The target is a DUF551 domain-containing protein from Novosphingobium sp. ES2-1, possibly just one domain of it: MTTDWKPISTAPKNEAGEFLGPTILIYYQADGLPWPAYWGPSSDSRIDGAWMCADDDAGEFRTEDVTHWMPLPPAPTPQEARHD

The starting binder is an antibody Fv: VH: EVQLQQSGPVLVKPGASVKISCKASGYTFLGYLMHWVRQSNGKSLEWIGRIIPQLSKTSYKHNFKDKASLTVDKSSSTAYMELHSLTSEDSAVYYCARRRFAYWGQGTTLTVSS VL: QAVVTQESALTTSPGETVTLTCRSSTGAVKDVRDANWVQEKPDHLFTGLIAGTRPVGPGVPARFSGSLIGDKAALTITGAQTEDEAIYFCALVYNNVWVFGGGTKLTVL

Modelled complex:
């Protein structure tokens, strides 16, 4: 698992023969935040796809604001409440 | 080739719990969320919930929140749904389906009978 | 809770263009990306067709497409074929919850 952001142009949009892509982290410069996303359907029927939030109801990210990506890391091991 | 292979049919008595498996092959299992859906005889499809395998993060339709528990085994690329406190109203064919319902398992028939 | 409504049945002929619709009880379907389409063939063979406007994968014939028509999501089959005789379900997403329609039985004569 790399910790380095990669240009969005190198992101996996689909596995061989697929339209819908795997979940990755994208960097959304409009928010200055990373988001889990996949390549999926756009609300604009004139374009082939968009970066979608991993939860399908949140909508799509603006293409020009998705600048980088990295692999989705696994969930961390849950931490117990700290004891002092 | 994407394949989702489900466990075989189950016949149980009311009050039982069962665990249905869905083994994935032909794709990167951890990259795609998995839905669970059921179809009762003569009825439409009901969405039960979904799991994001890499995160083990679940979401359920409200009426299934206490009925179903979704898990994955990352090492075997297998998704599981455990169903609790079964009644005859839970008799249905249960399906796993990959993100956006793109690929479906063959279904698991559950019969809950006195 | 939301109810998703589809035509119960439609009949078409080989070579014709047919459109199936998907209506939300909560109001207009505003984003085509909120809709998915699934085909059921005998015996309980379910396959994905469309996410939004696009085929979900390479096994989906190019004659299938998704759109919005008025306030509904729509599935269009351009040049229907006899093997398209099937039941077609739409699903709409609402706040991370998917709701399926009752399905449309398409007959191709």
């Amino acid at each position: 698992m790399t910790t380095d952001w990669k240009p969005i142009s190198t992101a996996p949009k689909n596995e061989a023969g697929e339209f819908l892509g795997p979940t990755i982290l994208i960097y959304y410069q409009a928010d200055g935040l990373p988001w889990p996303a996949y390549w999926g359907p756009s609300s604009d029927s004139r374009i082939d796809g968009a970066w979608m939030c991993a939860d399908d109801d949140a909508g799509e990210f603006r293409t020009e604001d998705v600048t980088h990506w990295m692999p989705l890391p696994p969930a961390p091991t849950p931490q117990e409440a700290r004891h002092d | 080739e994407v394949q989702l292979q489900q466990s075989g049919p189950v016949l149980v008595k009311p009050g039982a719990s069962v665990k249905i498996s869905c083994k994935a092959s032909g794709y990167t299992f951890l990259g795609y969320l998995m839905h669970w859906v059921r179809q009762s005889n003569g009825k439409s499809l009901e969405w039960i919930g979904r799991i994001i395998p890499q995160l083990s993060k679940t979401s359920y339709k409200h009426n299934f929140k206490d009925k179903a528990s979704l898990t994955v085994d990352k090492s075997s690329s297998t998704a599981y749904m455990e169903l609790h406190s079964l009644t005859s109203e839970d008799s249905a064919v249960y399906y796993c389906a990959r993100r956006r319902f793109a690929y479906w398992g063959q279904g698991t028939t559950l019969t809950v009978s006195s | 809770q939301a109810v998703v409504t589809q035509e119960s049945a439609l009949t078409t002929s080989p070579g014709e263009t047919v459109t199936l619709t998907c209506r939300s009880s909560t109001g207009a379907v505003k984003d085509v990306r909120d809709a998915n389409w699934v085909q059921e063939k005998p015996d309980h063979l379910f396959t994905g067709l469309i996410a939004g406007t696009r085929p979900v994968g390479p096994g989906v014939p190019a004659r299938f497409s998704g759109s919005l028509i008025g306030d509904k999501a729509a599935l269009t089959i351009t040049g229907a074929q006899t093997e398209d005789e099937a039941i077609y379900f739409c699903a709409l997403v609402y706040n991370n919850v998917w709701v399926f329609g009752g399905g449309t039985k398409l007959t191709v004569l």

The site is mostly loops: Ala16 to Thr23, Pro41 to Ser43, the acidic stretch Asp55 to Glu60, and Leu72 to Ala75, with strands contributing Pro36, Tyr38 and Met52. Binder residues carry H: or L: for heavy or light chain, and unprefixed residues are the target's. Numbering is sequential along each chain. All structures and outcomes here are computed, not measured, so real binding may differ.

Each variant is built on the best design so far, the reference. The first changes H:arginine 99 to lysine in CDR-H3, where the arginine hydrogen-bonds to Thr23 and the Gly21 backbone and rests on Tyr38. With this mutation, the binder is predicted to hold the target far less firmly. No reliable pose emerges. Lysine keeps the charge, so shape or hydrogen-bonding geometry probably matters more.

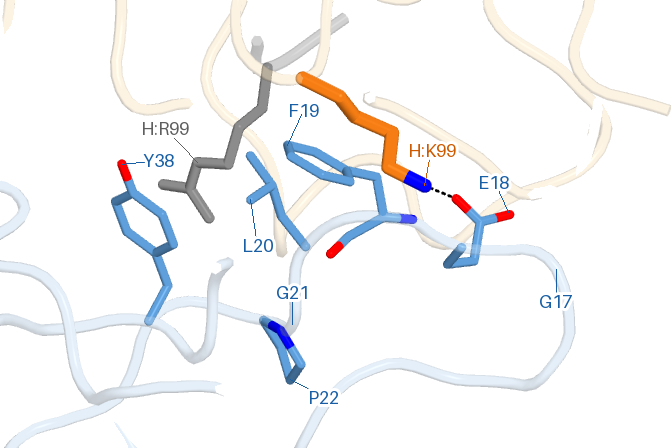
H:arginine 99 to lysine near Gly21 and Tyr38, with the old side chain gray, the new one orange and target residues blue. The close-ups each come from a single predicted structure, whose polar contacts are dashed; some don't hold up in repeat predictions, and the text doesn't count them.

Next come H:arginine 50 to leucine, H:arginine 100 to glycine, L:proline 55 to arginine and L:proline 58 to asparagine. H:Arg50 pairs with Asp55, H:Arg100 engages Leu20, Tyr38, Pro41 and Asp56, and the prolines lie by Phe19 and Gly17. Affinity will probably fall sharply. The binder cannot be placed with confidence, and losing both salt bridges is one plausible cause.

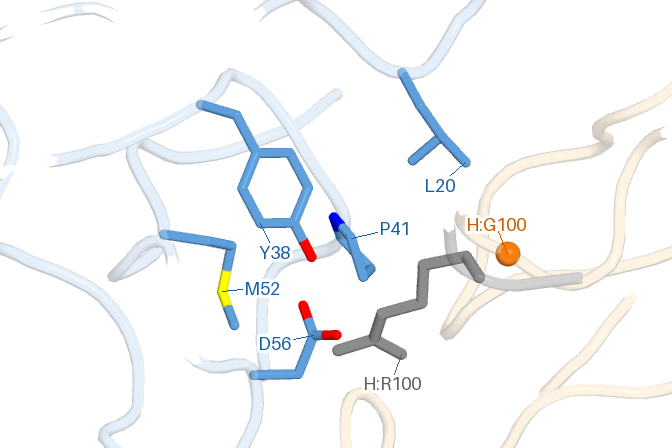
H:arginine 100 to glycine beside Leu20, Tyr38 and Asp56.

A light-chain variant combines L:aspartate 34 to tyrosine, L:valine 56 to isoleucine and L:asparagine 96 to lysine. L:Asp34 has no stable contact, L:Val56 touches Leu20, and L:Asn96 meets Asp55 and Asp57. Per the model, this boosts affinity, making it the reference. L:Tyr34 reaches Ala58, L:Ile56 keeps Leu20, and L:Lys96 forms a salt bridge with Asp55, although H:Arg100 loses Asp56. A more positive surface likely suits the acidic loop.

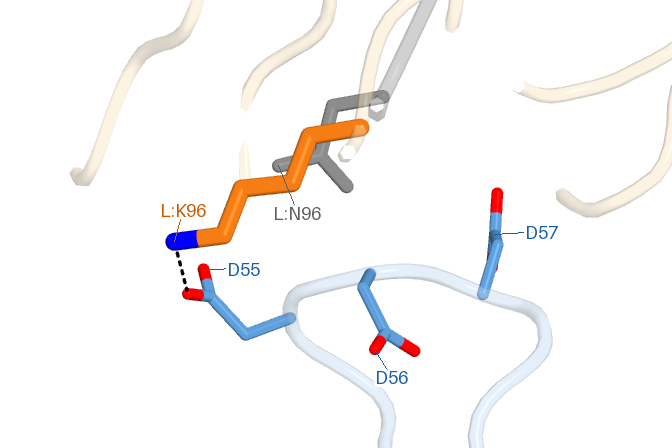
L:asparagine 96 to lysine facing Asp55, Asp56 and Asp57.

Now take H:threonine 28 to lysine, H:arginine 50 to histidine and L:alanine 51 to tyrosine. The threonine bonds to Glu15, the arginine pairs with Asp55, and the framework alanine grazes Phe19, Leu20 and Pro41. When these enter the reference, predicted binding is greatly weakened. H:Lys28 pairs with Glu15 and L:Tyr51 presses on Leu20, Pro41 and Met52, but H:His50 forms no salt bridge and H:Arg100 loses its Tyr38 bond, perhaps through crowding.

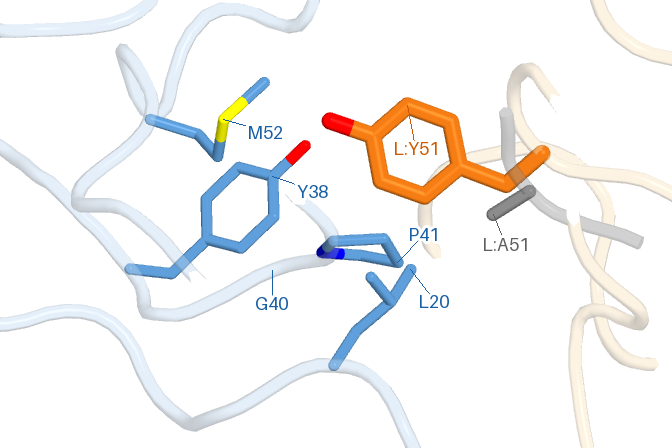
L:alanine 51 to tyrosine among Leu20, Pro41 and Met52.

H:glycine 31 to aspartate alters a CDR-H1 residue whose backbone bonds to Thr23. Predicted affinity goes up, and the mutation is carried forward. H:Asp31 keeps those bonds and adds contact with Pro22. That packing may outweigh the nearby like charge of Glu15, which loses its bond to H:Thr28.

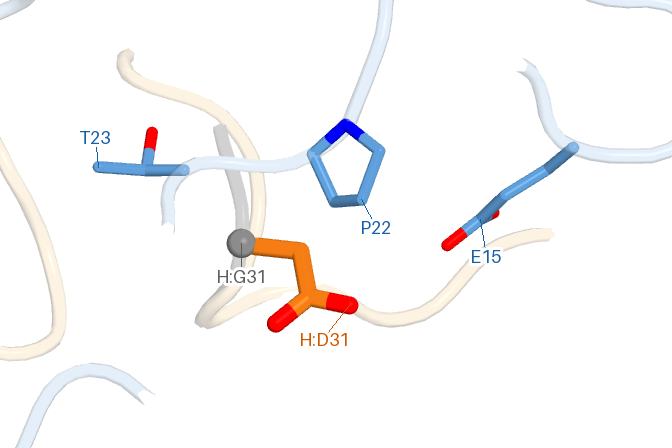
H:glycine 31 to aspartate with Glu15, Pro22 and Thr23.

H:arginine 100 to leucine replaces a side chain that now leans on Leu20 and bonds to Tyr38. With leucine, the modelled grip is far weaker. It touches Leu20, Tyr38 and Asp57, but packing apparently cannot replace a long, positive side chain beside the acidic loop.

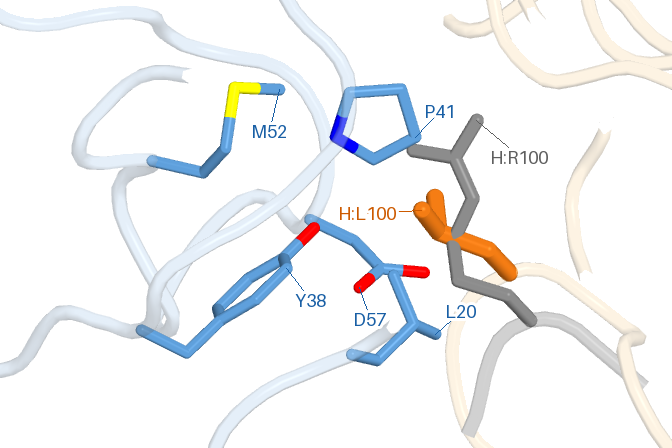
H:arginine 100 to leucine near Leu20, Tyr38 and Asp57.

Another variant joins H:arginine 100 to leucine with H:leucine 33 to isoleucine and L:arginine 54 to histidine. H:Leu33 only brushes Ala54, while L:Arg54 bonds to the Asp48 backbone. Affinity is expected to drop steeply. There is no dependable pose, but H:Leu100 alone could account for the loss.

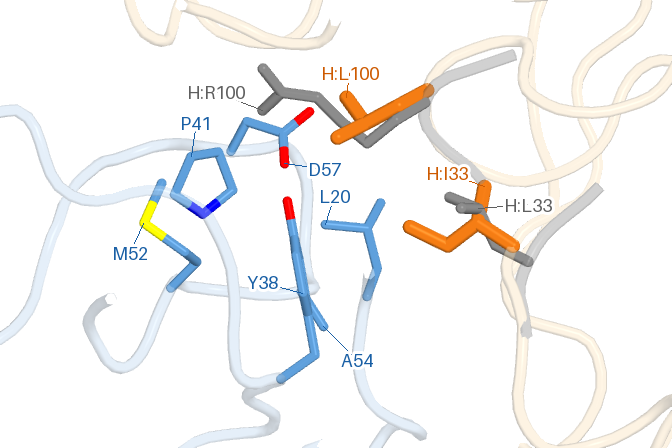
H:arginine 100 to leucine and H:leucine 33 to isoleucine around Tyr38 and Ala54.

H:arginine 100 to leucine also appears with H:serine 56 to glutamate and L:valine 93 to leucine, both at positions without lasting contacts. The model says this lowers affinity. H:Leu100 touches only Leu20, L:Leu93 reaches Ala58, and H:Glu56 finds no partner. The missing arginine is again the likely cost.

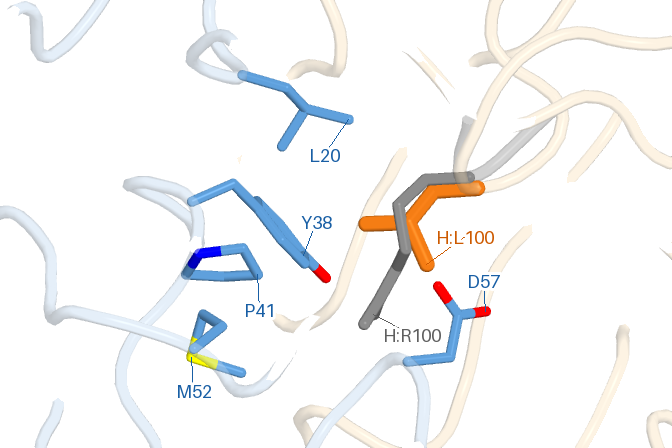
H:arginine 100 to leucine with Leu20, Tyr38 and Pro41.

Consider H:tyrosine 32 to glycine, L:alanine 51 to tryptophan, L:proline 55 to tryptophan and L:tyrosine 94 to arginine. H:Tyr32 covers Glu15, Gly21 and Pro22 and bonds to the Leu20 backbone. L:Ala51 skims Leu20 and Pro41, L:Pro55 meets Phe19, and L:Tyr94 has no regular partner. Once these are introduced, computed binding is much weaker, with no trustworthy pose. Either the lost H:Tyr32 ring or the bulky tryptophans could be responsible.

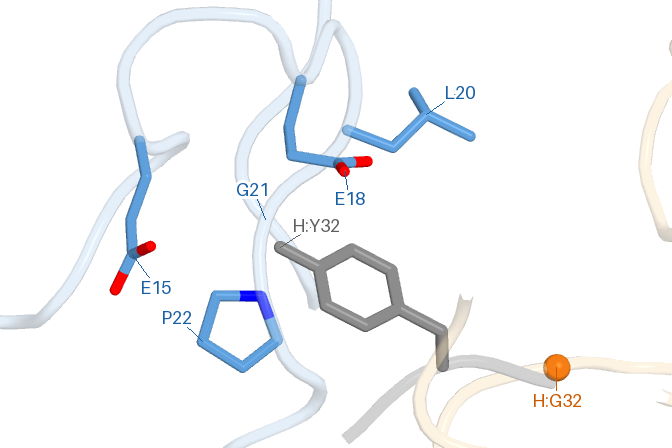
H:tyrosine 32 to glycine beside Glu15, Gly21 and Pro22.

The next set is H:aspartate 31 to glutamate, H:leucine 55 to tyrosine, H:arginine 100 to leucine and L:glycine 57 to serine. The old residues touch Pro22 and Thr23, Leu72, Leu20 and Tyr38, and (faintly) Phe19, respectively. Predicted affinity is sharply down. H:Glu31 keeps the Thr23 bonds and H:Tyr55 adds Pro73 and Ala75, so H:Leu100 remains the main suspect.

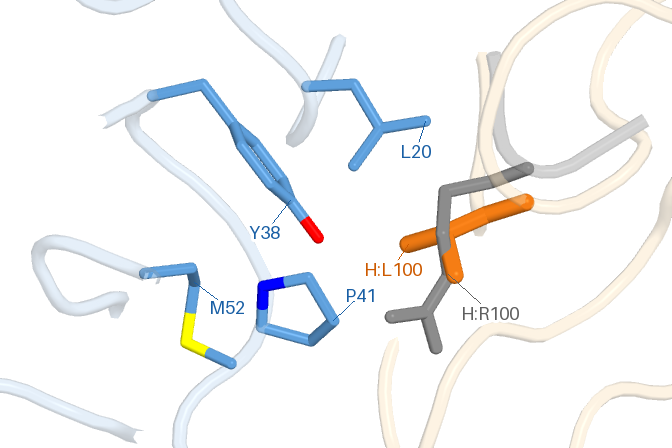
H:arginine 100 to leucine among Leu20, Tyr38, Pro41 and Met52.

H:tyrosine 32 to methionine changes only the residue lying over Glu15, Gly21 and Pro22. With it, the binder is expected to hold on far less firmly. No convincing pose results, suggesting that this loop needs the flat ring, its hydrogen bond, or both.

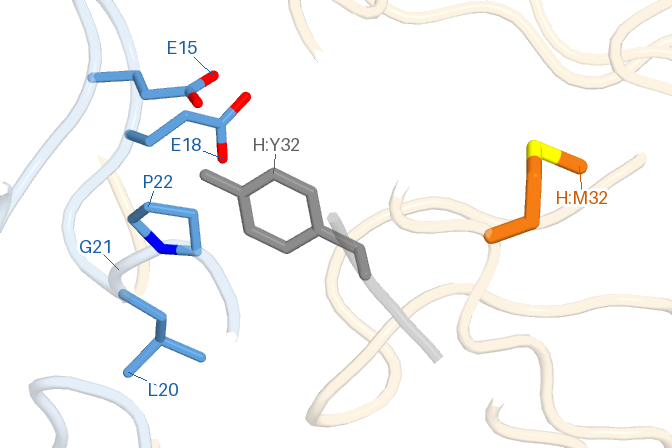
H:tyrosine 32 to methionine near Leu20, Gly21 and Pro22.

H:tyrosine 32 to methionine returns alongside H:tyrosine 103 to alanine, L:arginine 54 to phenylalanine and L:lysine 96 to asparagine. H:Tyr103 rests on Glu18, L:Arg54 on Asp48, and L:Lys96 on Asp55 and Asp56. Affinity will probably decrease greatly. The pose is uncertain, and H:Met32 could mask whatever the others do.

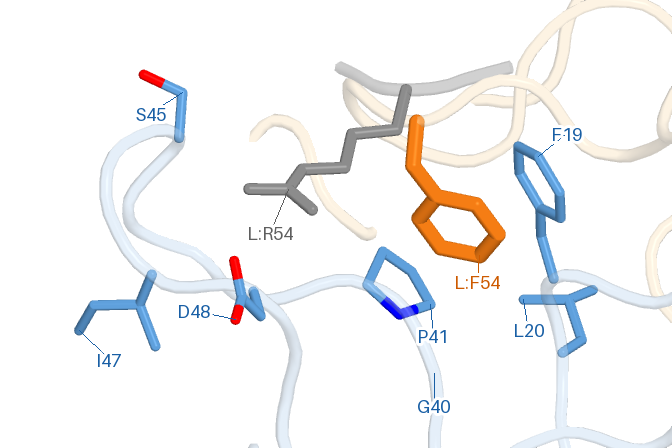
L:arginine 54 to phenylalanine with Phe19, Pro41 and Asp48.

Then come H:leucine 55 to isoleucine, H:arginine 100 to tyrosine and L:tyrosine 34 to proline. The leucine touches Leu72, the arginine Leu20 and Tyr38, and the tyrosine now bonds to the Gly59 backbone. Per the model, the combination lowers affinity. H:Ile55 keeps Leu72 and H:Tyr100 packs broadly while bonding to Tyr38, but L:Pro34 loses contact. The missing charge or a proline-distorted loop may be the cause.

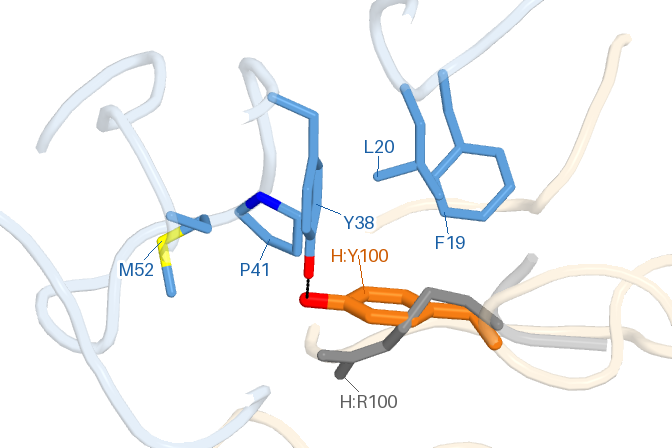
H:arginine 100 to tyrosine beside Phe19, Leu20 and Tyr38.

Another combination is H:leucine 33 to isoleucine, H:serine 56 to glutamate, H:arginine 99 to glutamine and L:arginine 54 to histidine. Beforehand, H:Leu33 grazes Ala54, H:Ser56 is unengaged, H:Arg99 holds Gly21, Thr23 and Tyr38, and L:Arg54 holds Asp48. Predicted binding is improved, and this becomes the reference.

H:Ile33 nestles against Thr23, Tyr38 and Ala54, H:Glu56 reaches Ala75, and L:His54 lies on Phe19. H:Gln99 keeps the Gly21 bond and Tyr38 contact, so charge seems dispensable there. Closer packing may explain the gain, though no single mutation can take the credit.

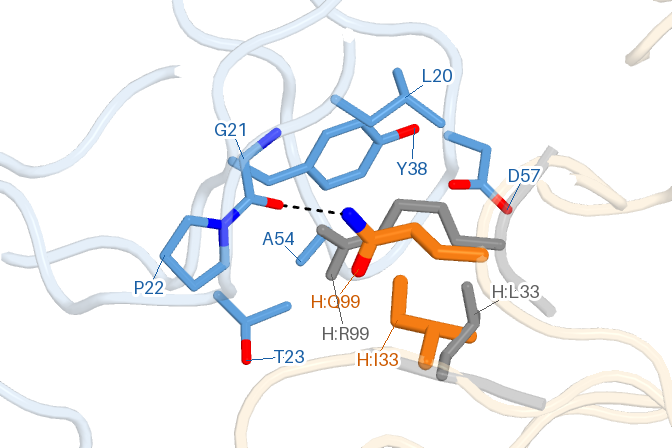
H:arginine 99 to glutamine and H:leucine 33 to isoleucine around Gly21, Thr23 and Tyr38.

On that background come H:isoleucine 33 to tyrosine, H:lysine 57 to asparagine, H:glutamine 99 to methionine and H:arginine 100 to lysine. Besides the contacts just described, H:Lys57 pairs with Asp55, and H:Arg100 spans Leu20, Tyr38, Pro41 and the Asp57 backbone. The affinity prediction is far lower. H:Tyr33 retains only Ala54, H:Met99 only Tyr38 and H:Lys100 only Leu20, while H:Asn57 disengages. These losses probably add up.

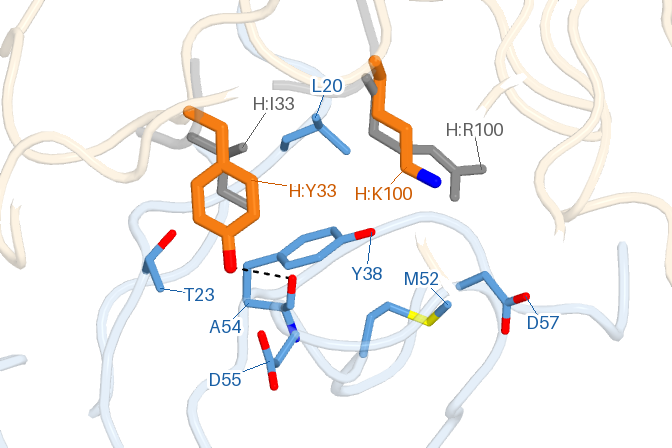
H:isoleucine 33 to tyrosine and H:arginine 100 to lysine near Leu20, Tyr38 and Ala54.

A further variant has H:isoleucine 33 to leucine, H:serine 59 to asparagine, H:arginine 100 to histidine and L:lysine 96 to aspartate. H:Ile33 and H:Arg100 both touch Tyr38, H:Ser59 brushes Asp55, and L:Lys96 pairs with Asp55. With these changes, the modelled hold is less firm. H:Leu33 keeps only Ala54, H:His100 gives up Pro41 and Asp57, and L:Asp96 sits near Asp56 and Asp57, where repulsion is likely.

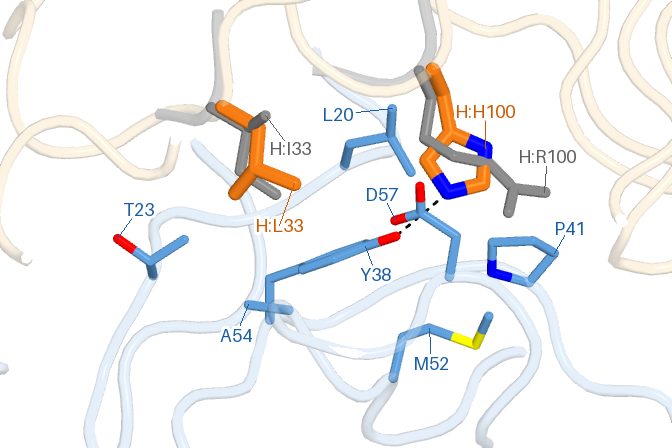
H:arginine 100 to histidine and H:isoleucine 33 to leucine with Thr23, Tyr38 and Asp57.

Next are H:leucine 30 to tryptophan, H:arginine 98 to asparagine and L:proline 55 to methionine. H:Arg98 forms a salt bridge with Glu18, while the others lightly touch Thr23 and Phe19. Affinity will probably stay put, and the reference stands. H:Trp30 and H:Asn98 make no lasting contact, but L:Met55 spreads over Phe19, Gly40 and Pro41, possibly offsetting the lost bridge.

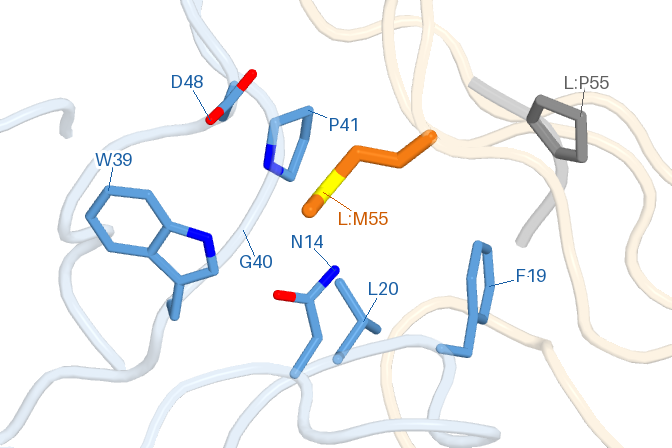
L:proline 55 to methionine beside Phe19, Gly40 and Pro41.

Now take H:alanine 102 to glycine, L:lysine 30 to threonine and L:valine 93 to leucine. Only the valine steadily touches the target, at Asp57 and Ala58. Per the model, these lower affinity. L:Leu93 keeps just Asp57, and H:Arg100 loses its bond to that residue's backbone. This hints at a shifted fit, but the contacts leave the cause unclear.

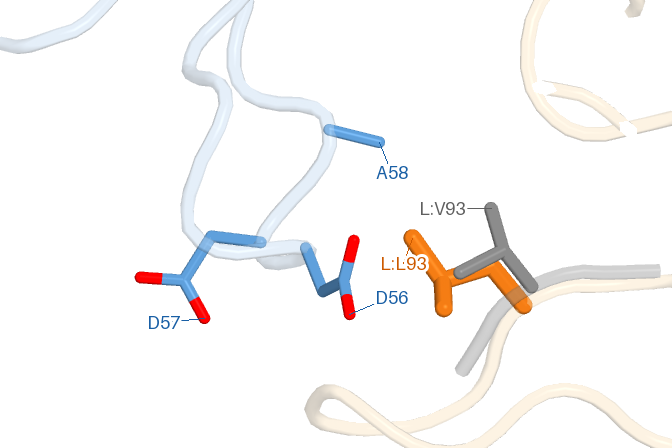
L:valine 93 to leucine near Asp56, Asp57 and Ala58.

The best design carries H:Asp31, H:Ile33, H:Glu56, H:Gln99, L:Tyr34, L:His54, L:Ile56 and L:Lys96. It has a confidently modelled interface and is predicted to bind far better than the start: VH: EVQLQQSGPVLVKPGASVKISCKASGYTFLDYIMHWVRQSNGKSLEWIGRIIPQLEKTSYKHNFKDKASLTVDKSSSTAYMELHSLTSEDSAVYYCARQRFAYWGQGTTLTVSS VL: QAVVTQESALTTSPGETVTLTCRSSTGAVKDVRYANWVQEKPDHLFTGLIAGTHPIGPGVPARFSGSLIGDKAALTITGAQTEDEAIYFCALVYNKVWVFGGGTKLTVL

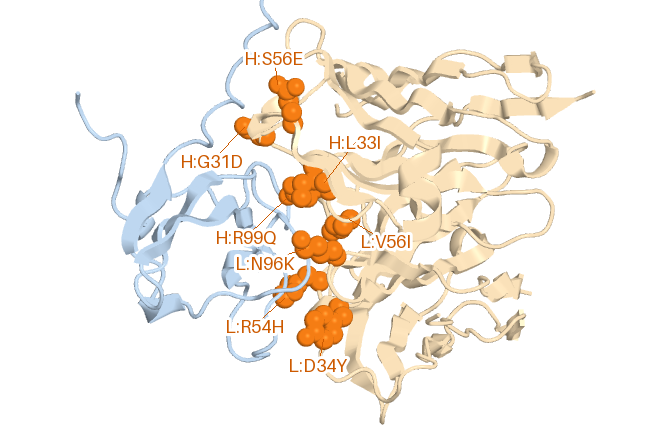
The final complex, with the target pale blue, the binder pale orange and side chains that differ from the start as orange spheres.

The predictions favor a binder that grips Leu20 to Thr23 and Tyr38 while offering positive charge to Asp55 to Asp57. Single mutations give the firmest support to the aromatic H:Tyr32 over Gly21 and Pro22, the long, positive H:Arg100 beside Tyr38, and H:Asp31 against Pro22. Combined mutations suggest a branched hydrophobe like H:Ile33, a hydrogen-bond donor that reaches Gly21 like H:Gln99, and basic H:Arg50, H:Lys57 and L:Lys96 at the acidic loop.

They disfavor removing the H:Tyr32 ring or treating lysine as a stand-in for H:Arg99, and every variant replacing H:Arg100 is predicted to bind more weakly. More tentatively, they argue against bulky replacements for L:Ala51 and an acidic one for L:Lys96.